# Designing a minibinder for an Undibacterium cAMP-binding protein

The target is a cAMP-binding protein from Undibacterium.

Target sequence: MSKFPFFKPHFSLRYEQLRSVMLFETLNKREFSTIDAMLHERDYVKDELIFDVGEDSQAIYIVLSGAVSVSRRSSGVEEEIVRFQPGGFFGELALLDNAPRSAVARAAEDCKLVVMFRADLAALAETHVVLSNKVLLQMARHLAHIVRQTAMRTGTTLHL

Starting binder: DSDKDRELNRLLLDLIQAAVDYVREAIRAERSGDEDSEEVLEALNKLYYRLRELRREYYEVESQ

Modelled complex:
Amino acid sequence: MSKFPFFKPHFSLRYEQLRSVMLFETLNKREFSTIDAMLHERDYVKDELIFDVGEDSQAIYIVLSGAVSVSRRSSGVEEEIVRFQPGGFFGELALLDNAPRSAVARAAEDCKLVVMFRADLAALAETHVVLSNKVLLQMARHLAHIVRQTAMRTGTTLHL
Amino acid sequence: DSDKDRELNRLLLDLIQAAVDYVREAIRAERSGDEDSEEVLEALNKLYYRLRELRREYYEVESQ
């Protein structure tokens, strides 16, 4: 009788939640395992502050469950700009140019997030350049979409 | 090809930075109410053309 059971392929508990996130959708299983090892889970209760305007930002946040409201603060009033559901991510603008947060992020309900730190992303470019390029390409596509939507709002593209 | 991959990495970082610069300028202008000024429109156009040029350069390198 064999004392060694058959090994089955296994993934982190987060793989099924994260495999469809845009940033990771082009990664193979090994590449995802490398990224997953650097992700950090954080839990928030409804109405809890995740980050505020002016805070130094060192991370991107990805929603695993629940929802996050991102708002601008004007004259002490928070006005929701956008709401993120599972699979959505935010905080990327400040991460990429190392600038303070430009908005308030608050849990809209009890939620679980994963956090990807700037330092880990920088390290990835040095040690796993092809993997880094796959993630950065998806980030660039994401930002290009935001630029296009912004240009349509301001009429900038229409004057070209 | 590790040289090609490092060049693609550099181009992607430049592209991302240009996109961030565009979005930040657009947000600043909207909050300040000067989004229609000639200076803002010129700045946004310059960043948009930079984005298009970097995207073109990325795909040129990627295809080599």

All structures and effects described here come from a prediction model rather than measurement, and real binding may differ.

## N9D, L12M and E30H

This mutant shows greatly reduced predicted binding compared with the current lead, the starting binder. Originally, N9 hydrogen-bonds to target S132 and N133, L12 rests against target N133, L136 and L137, and E30 pairs with target R153. The mutant cannot be placed reliably, and no single change can be blamed.

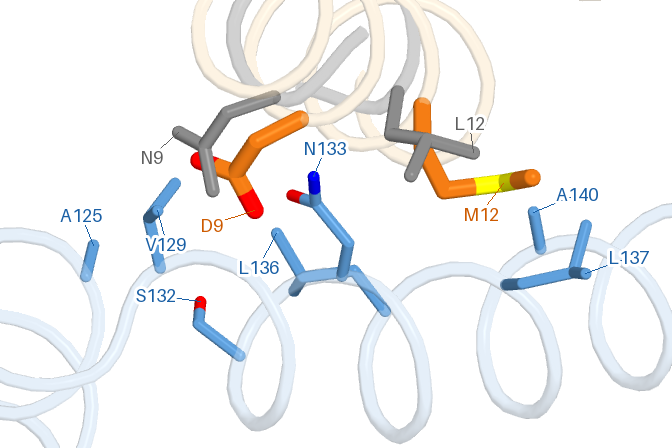
N9D and L12M overlaid on the earlier pose near target S132, N133, L136 and L137, with old side chains gray, new ones orange and target residues blue. Throughout, dashed lines are the polar contacts of just the one model drawn; a bond that most other predictions lack is treated as absent in the text.

## D5E

D5E likely makes a looser binder than the current lead. The longer side chain keeps its contacts with target V129 and N133, reaches V130 and adds a hydrogen bond to N133. However, binder N9 loses V129, which may offset the gain.

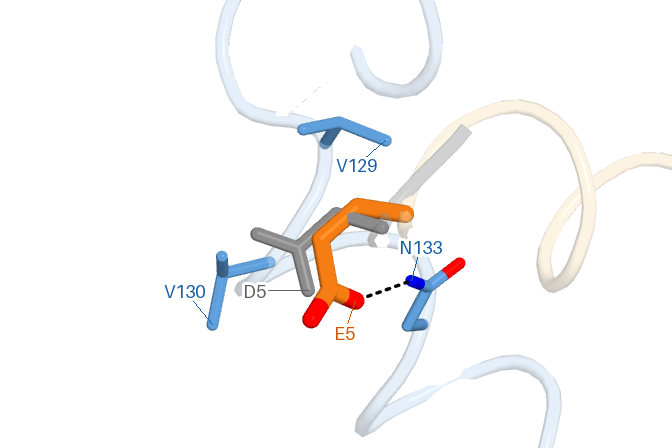
D5E beside target V129, V130 and N133.

## D5E and L44F

Predicted binding under these changes is impaired. E5 behaves as before, while F44, in the binder's second helix, meets target L158 where leucine only grazed T156. Contacts shift elsewhere too, with binder L51 and Y58 losing target V147 and L137.

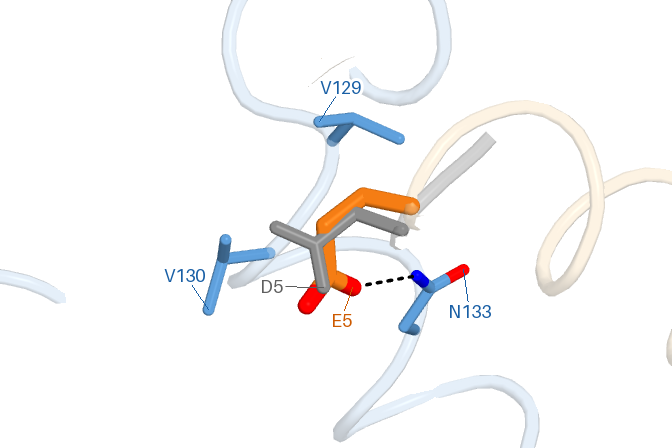
D5E with target V129, V130 and N133.

## L12G and E30N

Against the current lead, this mutant is expected to bind far more weakly. No dependable pose emerges. Glycine removes the side chain that covers target L136 and L137 and tends to destabilize helices, while asparagine lacks the charge that paired with target R153. Either could matter.

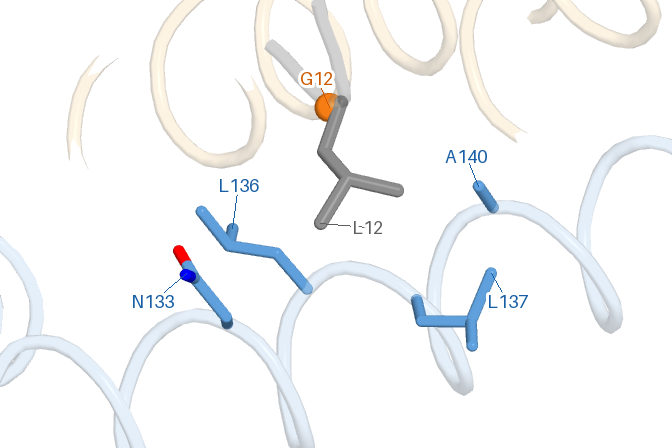
L12G near target N133, L136 and L137.

## L8D

The L8D mutant shows sharply reduced predicted binding. The model finds no reliable placement, although L8 only brushes target N133. So faint a contact does not explain the loss; aspartate may disturb the binder's first helix.

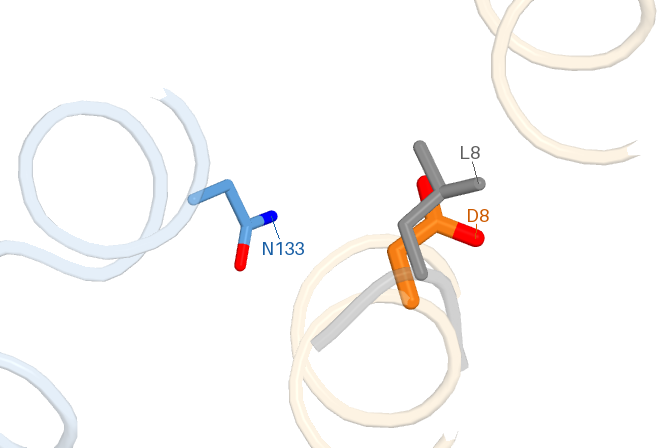
L8D beside target N133.

## L12F

L12F likely makes a much looser binder. Leucine fits against target N133, L136 and L137, whereas the phenylalanine mutant has no trustworthy pose. Both residues are hydrophobic, so this site probably selects for shape as well.

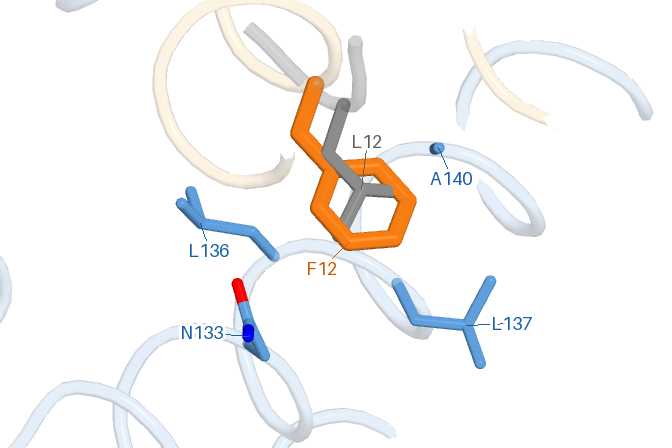
L12F near target N133, L136 and L137.

## N9S, E30W and Y49L

Modelled binding with these changes is impaired. The short S9 gives up hydrogen bonds to target S132 and N133, and W30 loses the salt bridge to target R153. Binder position 49 has no stable contact either way. The lost polar interactions are plausible causes.

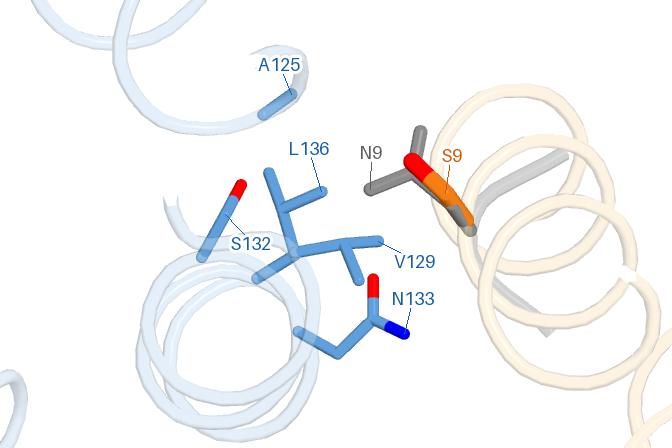
N9S near target V129, S132 and N133.

## Q17W

Compared with the current lead, Q17W is predicted to bind far more weakly. Glutamine skims target L96 and D97, but tryptophan leans on R118 and the binder shifts. Binder I16, V23 and R24 lose their interactions with target L96, I146 and D97 respectively, suggesting that the bulky ring displaces better contacts.

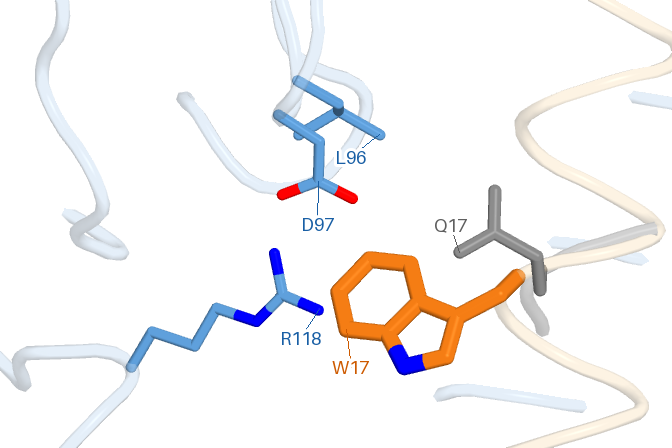
Q17W with target L96, D97 and R118.

## I16M, V23A and R24E

This mutant shows much poorer predicted binding. Its position on the target is uncertain. In the lead, I16 nestles among target L96, L136, M139, A140 and L143, V23 meets target I146 and V147, and R24 pairs with target D97. Reshaping a central side chain, shrinking another and reversing a charge could each hurt.

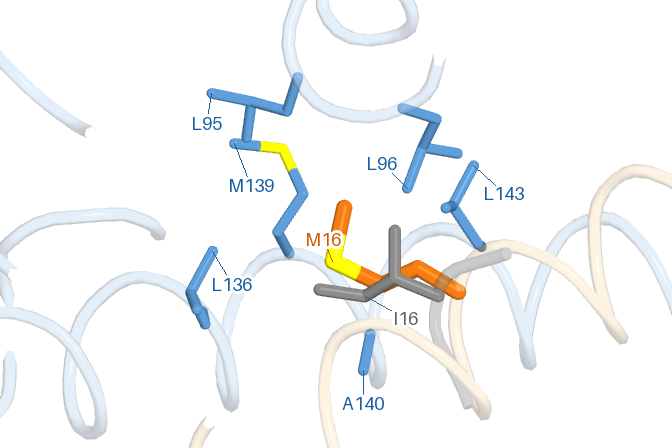
I16M among target L96, L136, M139 and L143.

## V20I, R31S and L41Q

These changes likely make a tighter binder. V20 touches target L96 and D97, while the larger I20 lies against L93 and L96, a better hydrophobic match. Q41 gains a hydrogen bond to target T156, and S31 drops faint contacts with target R72 and S102. The credit cannot be divided, and all three carry forward in the new lead.

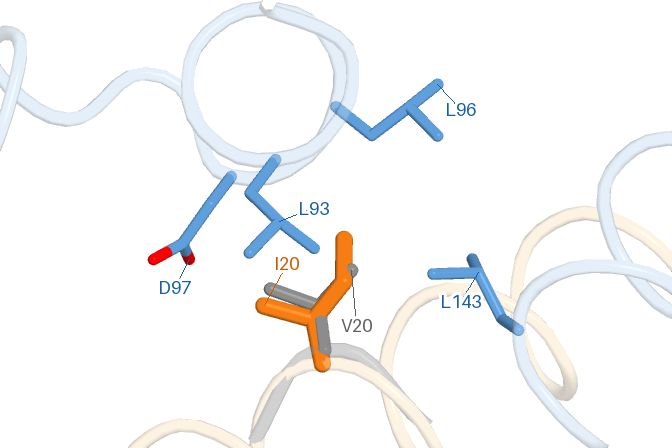
V20I beside target L93, L96 and D97.

## R55E

Predicted binding under R55E is improved. Arginine has no lasting target contact, whereas glutamate forms a salt bridge with target R148. Complementary charge probably explains the gain, which comes even though binder Q41 loses its hydrogen bond. E55 joins the current lead.

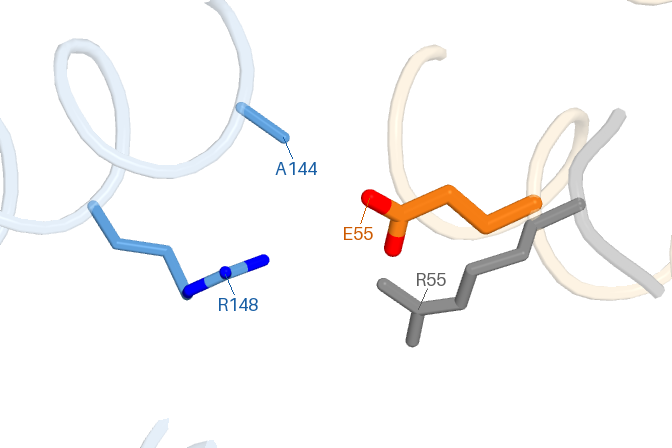
R55E near target A144 and R148.

## N9Q and N45L

This mutant is expected to bind more tightly than the current lead. Q9 stays against target V129 but trades hydrogen bonds to S132 and N133 for one to the A125 backbone. L45 abandons light contact with target T156 and T157. Binder L13, L15 and V23 gain target L96, A140 and L93 respectively, though Y22 and Y48 lose target A151 and L158. The first helix may sit better, but neither change is tested alone; both are kept.

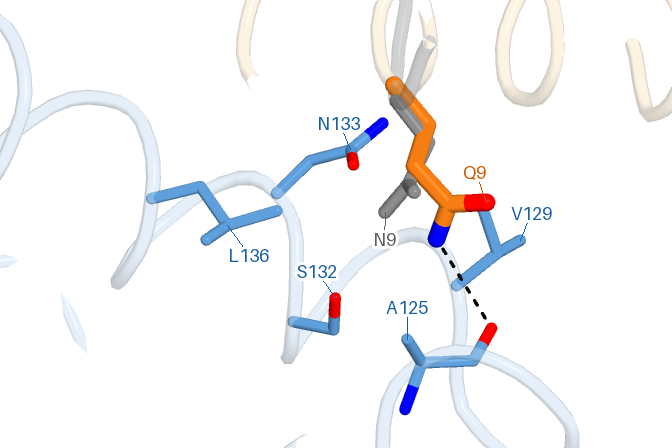
N9Q near target A125, V129, S132 and N133.

## D5E, V23L and R24K

This mutant shows essentially unchanged predicted binding. E5 again reaches target V130, and L23 exchanges target L93 for I146 and V147. K24 keeps the salt bridge to target D97 but loses the hydrogen bond to the L93 backbone. Gains and losses may cancel, and the lead stands.

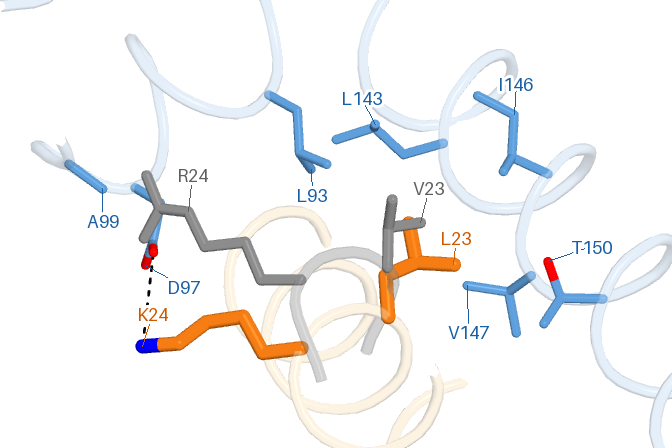
V23L and R24K near target L93, D97, I146 and V147.

## L13F and I27R

These changes likely leave the binder neither tighter nor looser. F13 keeps target L96 and L136 and adds A125, while position 27 only grazes target L93 with either side chain. Binder L15 and L51 lose target A140 and A144, perhaps balancing the gain. Neither change is adopted.

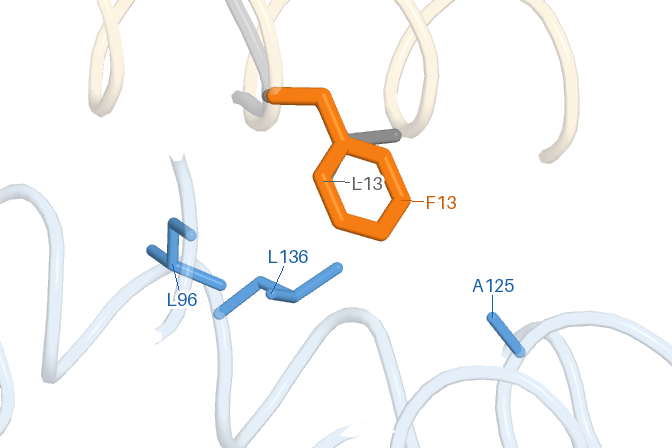
L13F against target L96, A125 and L136.

## Y48Q and Y58E

Computed binding with this pair is severely impaired. Y48 covers target V147 and A151, and Y58 touches target L137. Q48 merely skims target residues 158 to 160, and E58 has no stable contact. The smaller polar side chains probably leave hydrophobic surface uncovered.

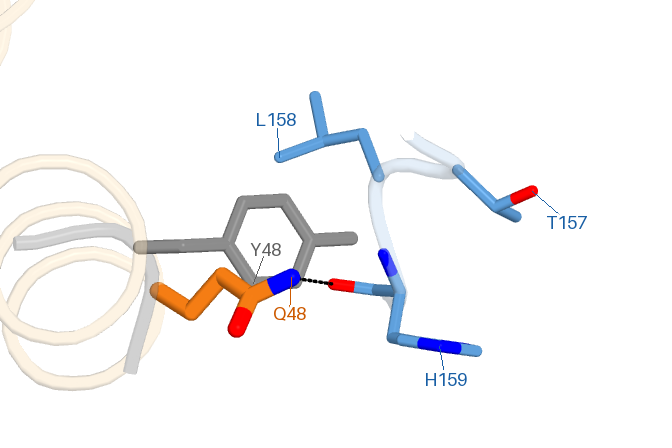
Y48Q near target T157, L158 and H159, with the old binder overlaid on the new pose.

## I16Y

Against the current lead, I16Y is predicted to bind far more weakly. Tyrosine retains target L96, M139 and L143, reaches L95 and hydrogen-bonds to the E92 backbone, but loses L136 and A140. The new bond apparently cannot replace the snug fit of isoleucine.

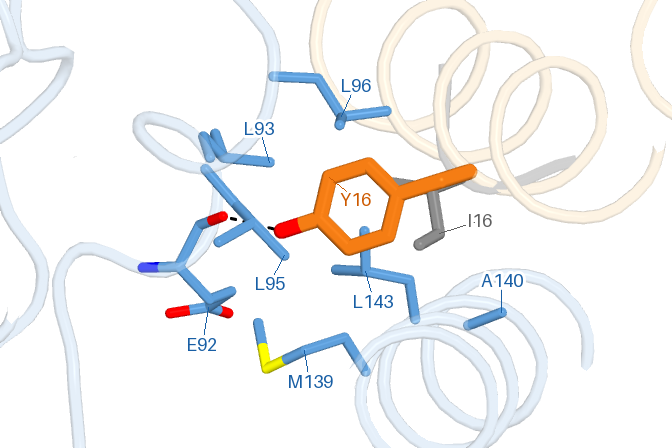
I16Y among target E92, L95, L96, M139 and L143.

## L13Y, Y22V and I27V

This mutant shows greatly reduced predicted binding. Y13 keeps target L136 but loses L96, V22 keeps target V147 but loses T150, and V27 no longer brushes target L93. Binder V23 and R24 also lose L93, so a weaker hold on that loop may contribute.

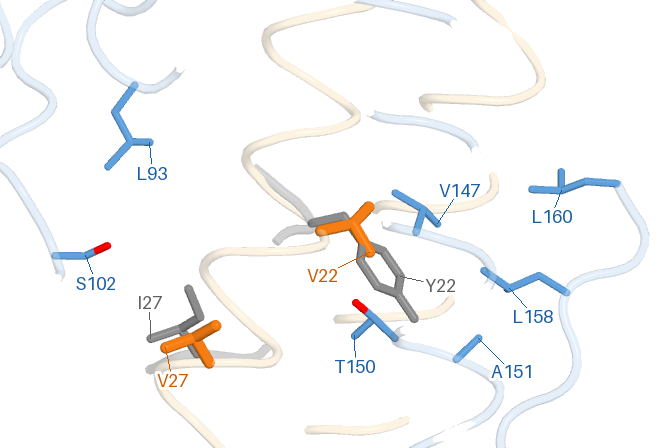
Y22V and I27V near target L93, V147 and T150.

## L8N, Y22F and Y48I

These changes likely make a much looser binder. N8, like leucine, only grazes target N133, and F22 keeps target V147 and T150 while adding A151. I48 leaves target V147 and A151 for L158. Positions 8 and 48 both featured in earlier large losses, making them the likelier causes.

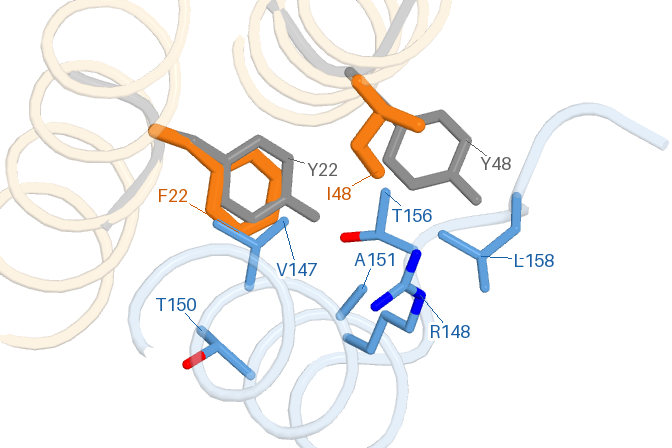
Y48I and Y22F near target V147, T150, A151 and L158.

## What this target wants from a binder

The best design carries N9Q, V20I, R31S, L41Q, N45L and R55E. It has a confidently modelled interface and is predicted to bind far better than the starting binder.

Final binder: DSDKDRELQRLLLDLIQAAIDYVREAIRAESSGDEDSEEVQEALLKLYYRLRELEREYYEVESQ

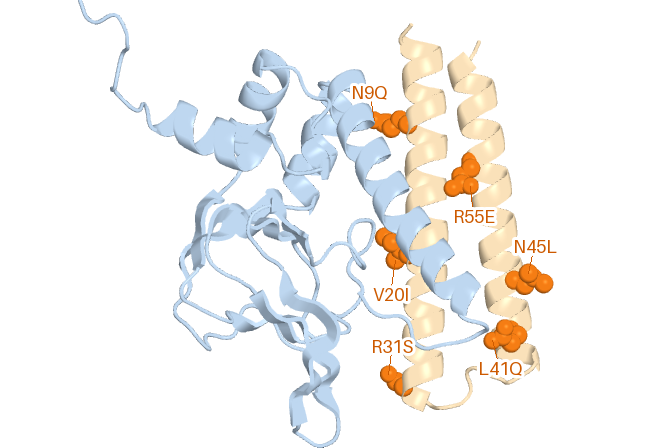
The final complex, with the target pale blue, the binder pale orange and changed side chains as orange spheres.

The predictions favor an aliphatic face on the binder's first helix: L12 against target L136 and L137, I16 between target L96 and L143, and I20 against target L93. Positions 13 and 23 appear more flexible, accepting phenylalanine and leucine respectively within combined changes. Tyrosines at 22, 48 and 58 cover the target helix from L137 to A151, although their separate contributions are untested.

Around this core, the predictions favor glutamine at 9 reaching the target A125 backbone, a positive side chain at 24 facing target D97, and glutamate at 55 facing target R148. Binder E30 also pairs with a target arginine, R72 in the final model. The predictions argue against aromatic rings at 12, 16 and 17, aspartate at 8, and replacing the second helix's Y48 and Y58 together with smaller polar residues.